Mutating a nanobody against a Verrucomicrobiota DUF5069 protein

A glutamate near the target's C-terminus stood out at this site, forming a salt bridge with an arginine of the starting nanobody. The target was a DUF5069 domain-containing protein from Verrucomicrobiota, and the binder was a 112-residue VHH. All structures and binding effects here were computed, not measured.

Target sequence: MSFPIRSPRDTVGGIMVFGRILDKIRLNASEGLPPGYHLGIIAGKRTFDDRVCTLLGVTFEALSARVLDGGTDEELLEWCFQNGRKPDPEHIELFNGFMMKRGWRDVATSGLIQQRAEAGLGHREDLVTFFDLMDTEEGRAA

Starting nanobody: EVQLVESGGGLVQAGGSLRLSCVASGIDQLNGLLAWYRQPPGNERDWVATIMPVRTEYADSVKGRFTVSRDNAKNTLYLQMNSLEPEDTATYYCWDWVEKIWGQGTLVTVSS

Predicted complex (target, then binder):
């Protein structure tokens, strides 16, 4: 079952979430986002989009504008390196590890449980991270 | 070539019901993000509902009256419309977010 936005687990240049942000920016520019999906910054929240932009040293606005000029995922990541920073391999490992475990035994756990319940998946206590919830909601995982 | 074809529209009295169908061809299975939209005469296309793999979202104006379902064996998306009102008069379209295609639409007219 195909979904128009890739898994947050998928990498570009070894970095999780980045490809998903590109999908959302491109989709928003052409067709809009589906109900319940968002881009970039939400007041009072550290979104996953914001965390990727912080890792790469670019603003979401600058990244979004650059994506609309076209290019491959790899070209866009290289643009981020030139206009922000290139994280070293250890920083990427720590970032990916943090992101893939977000919601598991951390300050975001109550938010995960709430979002899981709102998605009609409250009985699914095996979904313990936001990445698990996203993949299940989007039909990539059972 | 992927195509979506809506059917089931017609004339119905207020308070009545209709079931619309959207049949997908040219693909092996329905994609994971599908939607119903409607366009009232002389107006912009409005969102009605979106079906995702594990849940469905509805516009407030149809919540409780309309139900979306899918039959993957028949590559068909359904819209069950109950308690119809004259304001529901529109051409109804299905939309596939992955293929980025619309159906041709099916007209629903609700008389008072």

Numbering runs sequentially along each chain, not by an antibody scheme. Each variant was built on and compared with the baseline, the best design up to that point.

The first variant changed Val54 to Phe in CDR2 and Val98 to His in CDR3. Val54 had rested against target Glu137, and Val98 against target Ser2, Phe3 and Pro4. Predicted binding came out far weaker than for the starting design. No reliable pose emerged, so there were no new contacts to explain the drop.

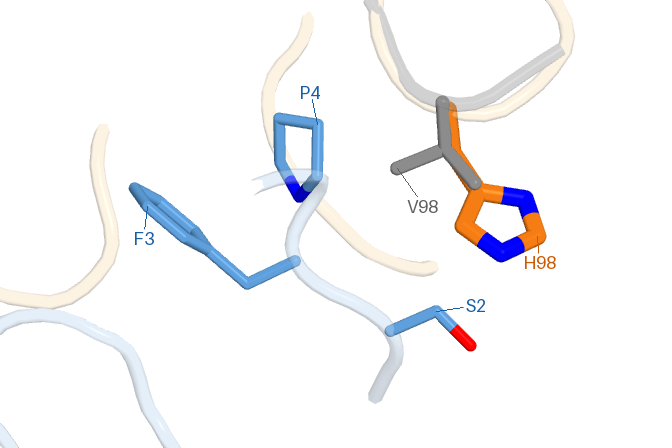
Val98 to His, overlaid on the earlier pose, with the old side chain gray, the new one orange and target Ser2, Phe3 and Pro4 blue. Dashes in these pictures mark polar contacts in a single prediction; the text counts only contacts that most of the models share.

Next came Asn31 to Ser in CDR1, where the asparagine had only grazed target Met1 and Ser2. This left the nanobody a stronger predicted binder, and it became the baseline. Serine grazed the same residues, while binder Thr50 eased off target Pro35 and binder Pro53 off target Glu137. The contacts did not account for the gain.

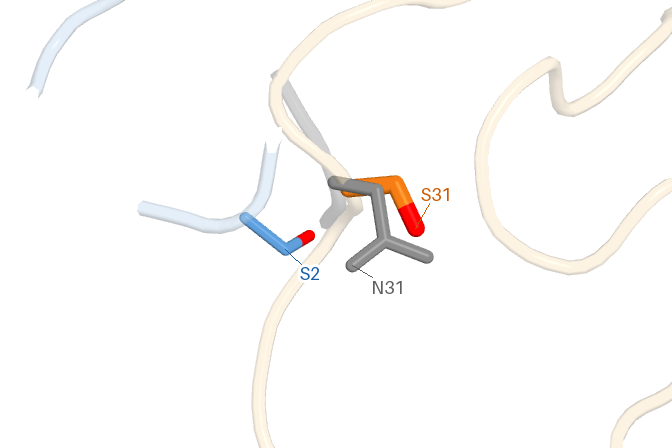
Asn31 to Ser beside target Ser2.

Gly32 to Pro was paired with Val54 to Met. The glycine had made a backbone hydrogen bond with target Ser2, and the valine had touched target Glu137. The modelled binder gripped the target better, and both mutations were kept. Pro32 traded the hydrogen bond for packing against target Met1, Ser2 and Phe3. Met54 reached target Leu121, Thr136 and Glu137, and its backbone hydrogen-bonded to that of Glu137. Binder Val98 also shifted from target Ser2 and Phe3 to Met1. Broader packing at both ends of the target chain probably helped, though neither mutation was tested alone.

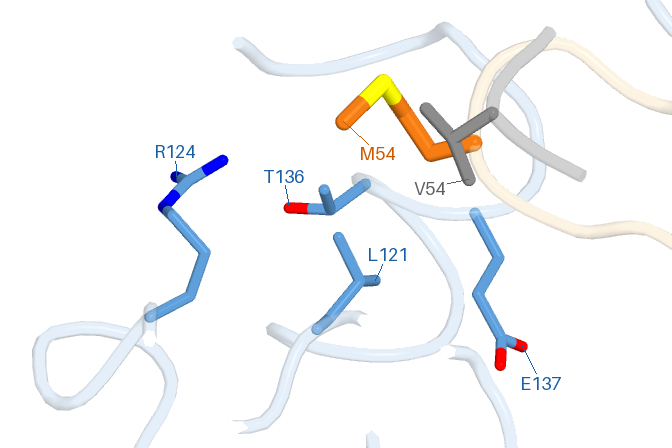
Val54 to Met among target Leu121, Arg124, Thr136 and Glu137.

In CDR3, Trp97 to Phe came with Lys100 to Tyr. The tryptophan had covered target Leu27 and Glu31 through Pro34, and the lysine had leaned on target Glu31. The pair sharply weakened predicted affinity. Phe97 retained only target Pro34, while Tyr100 met target Leu27 and Ser30. The smaller ring probably could not span the helix end and adjoining loop as the indole had, although the tyrosine may have contributed to the loss.

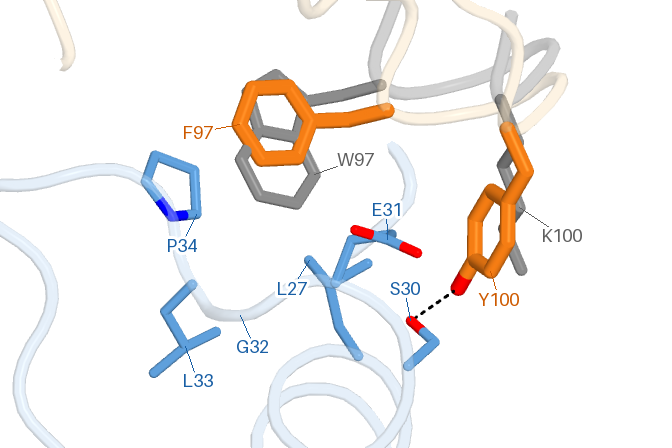
Trp97 to Phe and Lys100 to Tyr, with target Leu27 and Ser30 through Pro34.

Another variant combined Met52 to Leu with Met54 to Gly. Met52 had contacted target Phe3, Tyr37 and Glu137, and Met54 had lain along target Leu121, Thr136 and Glu137. Predicted binding was inferior to the baseline. Leu52 kept the aromatic partners but lost target Glu137, and Gly54 kept only the backbone hydrogen bond. Shorter reach at either position could have explained the cost.

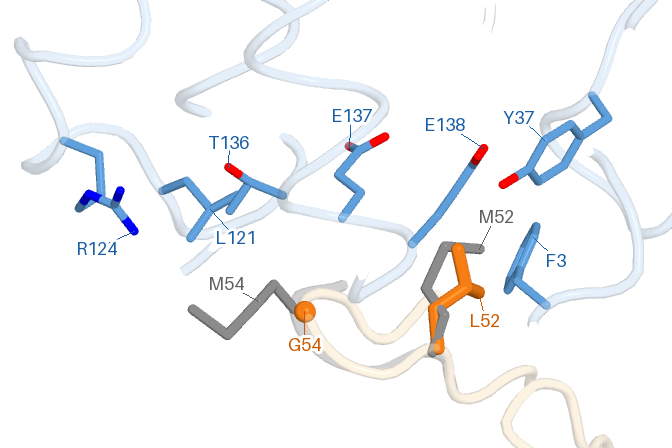
Met52 to Leu and Met54 to Gly, with target residues including Phe3, Tyr37, Leu121 and Glu137.

Met52 to Asn was then tried with Trp95 to His. The methionine had sat against target Phe3, Tyr37 and Glu137, and the tryptophan against target Glu31. In the prediction, these mutations strongly disfavored complex formation, and the binder could not be placed with confidence. Smaller, polar side chains may have removed needed packing, but no contacts were available to confirm it.

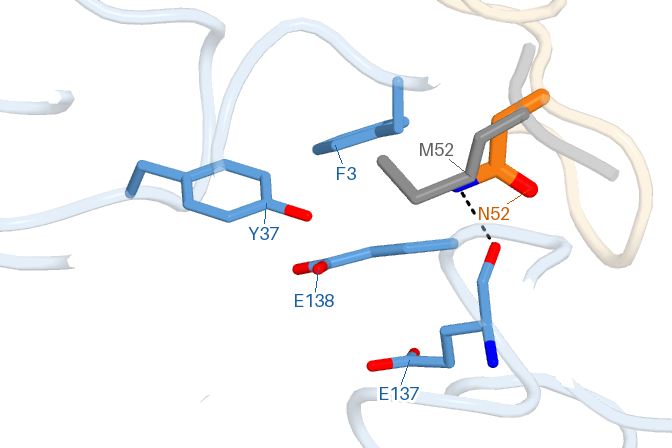
Met52 to Asn near target Phe3, Tyr37, Glu137 and Glu138.

The next variant carried Gln29 to Glu and Glu57 to Leu. Gln29 had brushed target Met1, and Glu57 had brushed target Pro35 and Gly36. Computed binding came out stronger, making this the new baseline. Glu29 hydrogen-bonded to the backbone of target Met1, while Leu57 remained in marginal contact. The gain could have come from the new bond or from removing a charge beside the target's nonpolar proline.

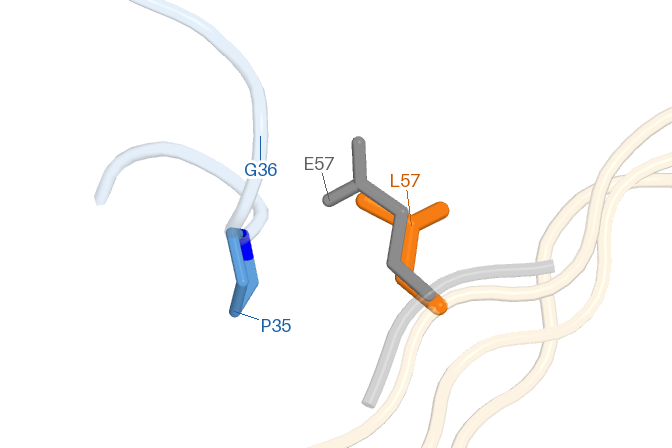
Glu57 to Leu beside target Pro35 and Gly36.

Met54 to Val was combined with Val98 to Ile. Met54 had engaged target Leu121, Thr136 and Glu137, and Val98 had touched target Met1 and Pro4. The result was a much weaker predicted binder. Val54 lost target Thr136 and the backbone hydrogen bond, Ile98 lost target Met1, and binder Pro32 came off target Phe3. A new hydrogen bond from binder Lys100 to target Ser30 did not make up the difference. The fit seemed to have loosened at both ends of the target chain.

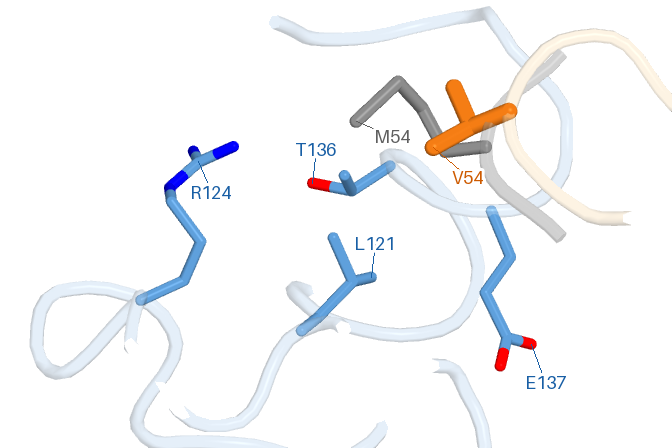
Met54 to Val with target Leu121, Arg124, Thr136 and Glu137.

Glu29 to Gln came with Thr56 to Lys. Glu29 had hydrogen-bonded to target Met1, whereas Thr56 had no consistent partner. The modelled binder gripped about as well as before, and the baseline stayed. Gln29 lost the bond, and Lys56 found no lasting contact. Unless the lysine compensated, that bond was worth little, which pointed tentatively to Leu57 as the source of the earlier gain.

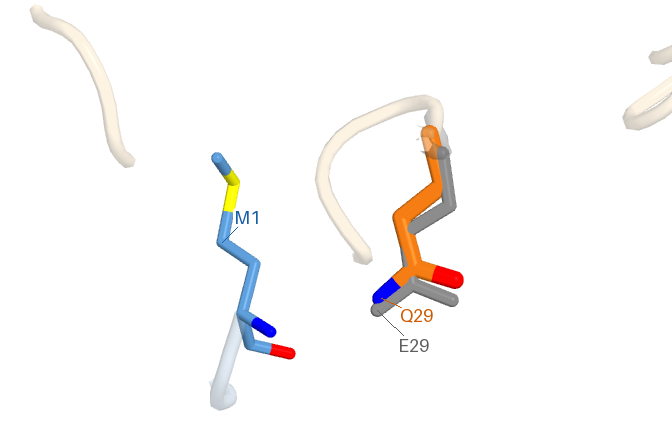
Glu29 to Gln next to target Met1.

Pro53 to Gly was tested alongside Val98 to Ile. The proline had rested on target Glu138 and Gly139, and the valine on target Met1 and Pro4. Expected affinity fell steeply, and no dependable pose was found. Glycine may have made CDR2 too flexible, but Ile98 had now appeared in two large losses and was also suspect.

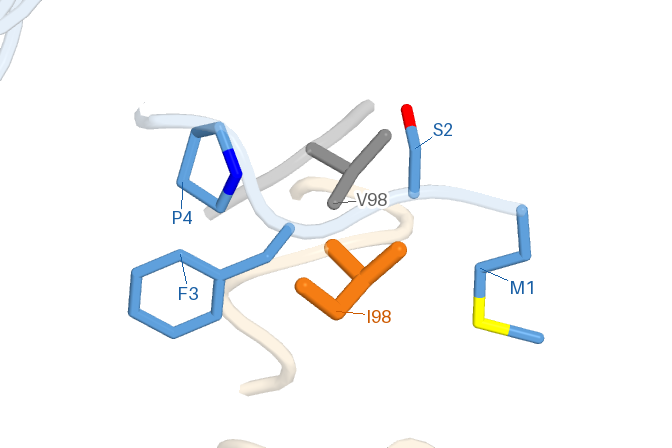
Val98 to Ile beside target Met1 through Pro4.

Arg55 to Gln was made alone. The arginine had lain against target Ala119 and formed the salt bridge with target Glu137. The mutation made the binder far inferior in predicted binding. Gln55 hardly reached either residue, suggesting that this acidic spot needed the arginine's charge, its length or both.

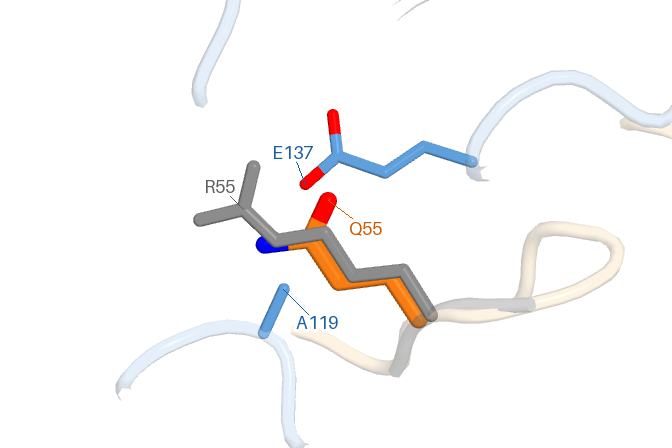
Arg55 to Gln with target Ala119 and Glu137.

Pro53 to Ile and Arg55 to Lys followed. Pro53 had touched target Glu138 and Gly139, and Arg55 had engaged target Ala119 and Glu137. Relative to the baseline, the pair was predicted to disfavor complex formation heavily. Lys55 preserved both the packing and the salt bridge, while Ile53 lost target Glu138. Keeping the charge was therefore not enough here. The proline's hold on the loop shape, the geometry of arginine's guanidinium group or both probably mattered.

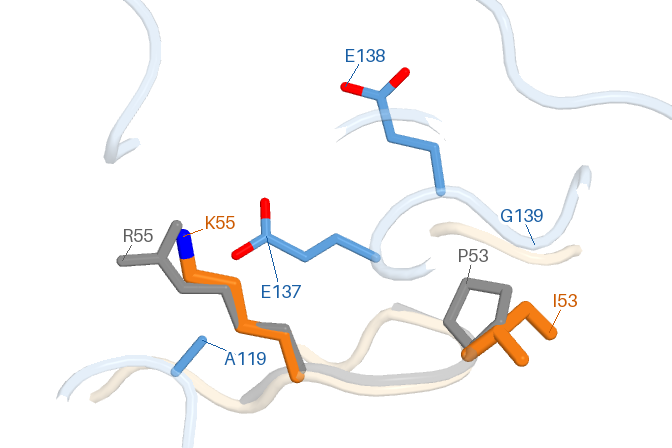
Pro53 to Ile and Arg55 to Lys, with target Ala119 and Glu137 through Gly139.

Glu29 to Gly was paired with Met54 to Val. Glu29 had bonded to target Met1, and Met54 had spanned target Leu121, Thr136 and Glu137. Predicted binding came out weaker than for the baseline. Gly29 lost its hydrogen bond, but this time Val54 kept all the methionine's partners. Since losing that bond had seemed harmless earlier, a looser CDR1 or thinner packing by valine was the likelier cause. The milder drop also hinted that Ile98 had added to the damage when it accompanied Val54.

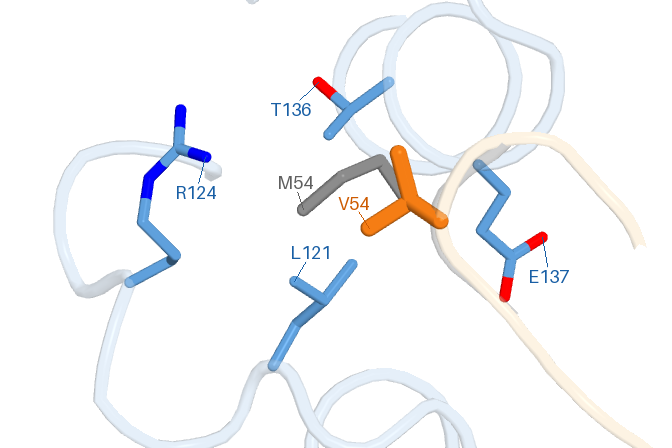
Met54 to Val amid target Leu121, Arg124, Thr136 and Glu137.

Thr50 to Gly came with Leu57 to Val. Both old residues had skimmed target Pro35, and the leucine also target Gly36. These mutations left a far weaker binder in the prediction. Val57 settled against target Pro35, but Gly50 made no stable contact. Binder Arg55 lost its packing with target Ala119 and Glu137, as did binder Lys100 with target Glu31. Those indirect losses suggested a shift in how the nanobody sat.

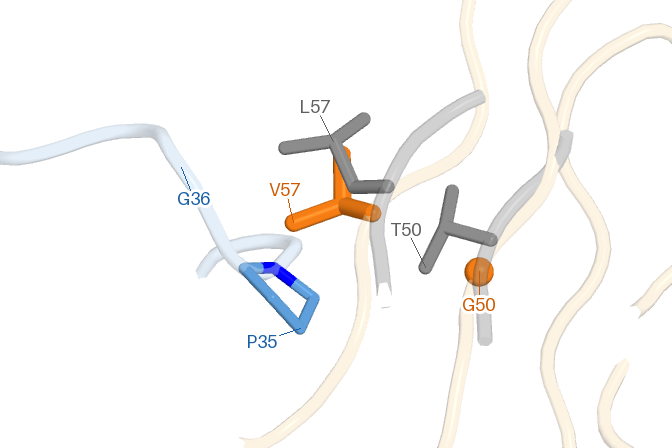
Thr50 to Gly and Leu57 to Val near target Pro35 and Gly36.

Met52 to Val, on its own, replaced the side chain that had bridged target Phe3, Tyr37 and Glu137. The modelled binder gripped far worse. Val52 reached only target Phe3. A short, branched side chain apparently could not span these separate target segments, consistent with the losses in the leucine and asparagine variants.

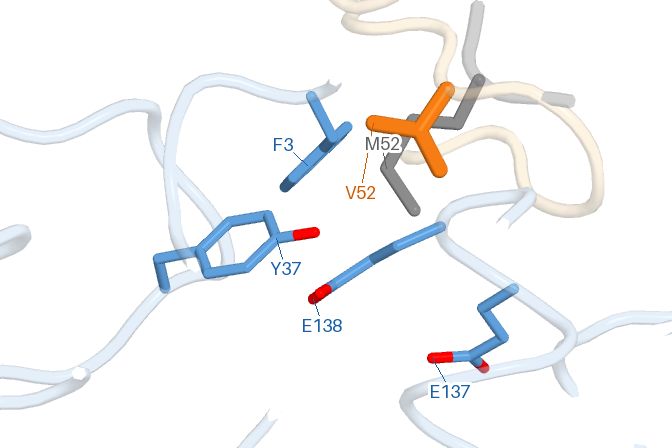
Met52 to Val with target Phe3, Tyr37, Glu137 and Glu138.

The best design overall carried Gln29 to Glu, Asn31 to Ser, Gly32 to Pro, Val54 to Met and Glu57 to Leu. It was predicted to bind far better than the start, with a confidently modelled interface.

Final nanobody: EVQLVESGGGLVQAGGSLRLSCVASGIDELSPLLAWYRQPPGNERDWVATIMPMRTLYADSVKGRFTVSRDNAKNTLYLQMNSLEPEDTATYYCWDWVEKIWGQGTLVTVSS

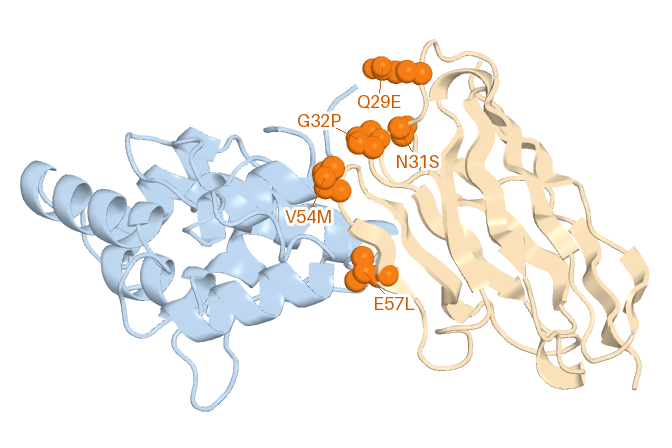
The final complex, with the target pale blue, the binder pale orange and the mutated side chains as orange spheres.

The predictions favored a CDR2 fitted closely around target Glu137. That meant long, flexible, nonpolar side chains at binder positions 52 and 54, with Met52 reaching target Phe3 and Tyr37 and Met54 reaching target Leu121 and Thr136. It also meant proline at 53 and arginine at 55 for the salt bridge. The evidence was cleanest for Met52 and Arg55, each of which was mutated alone.

Elsewhere, the favored design covered the target's N-terminus with Pro32, Leu33 and Val98, and laid the broad rings of Trp95 and Trp97 around target Glu31. At the binder's rim, the predictions preferred Ser31 and possibly an uncharged Leu57, while position 29 appeared to accept glutamate or glutamine. They argued against shortening the methionines or removing the arginine. Less certainly, because those mutations came in pairs, they also argued against shrinking the tryptophans, enlarging Val98 or putting glycine into CDR2.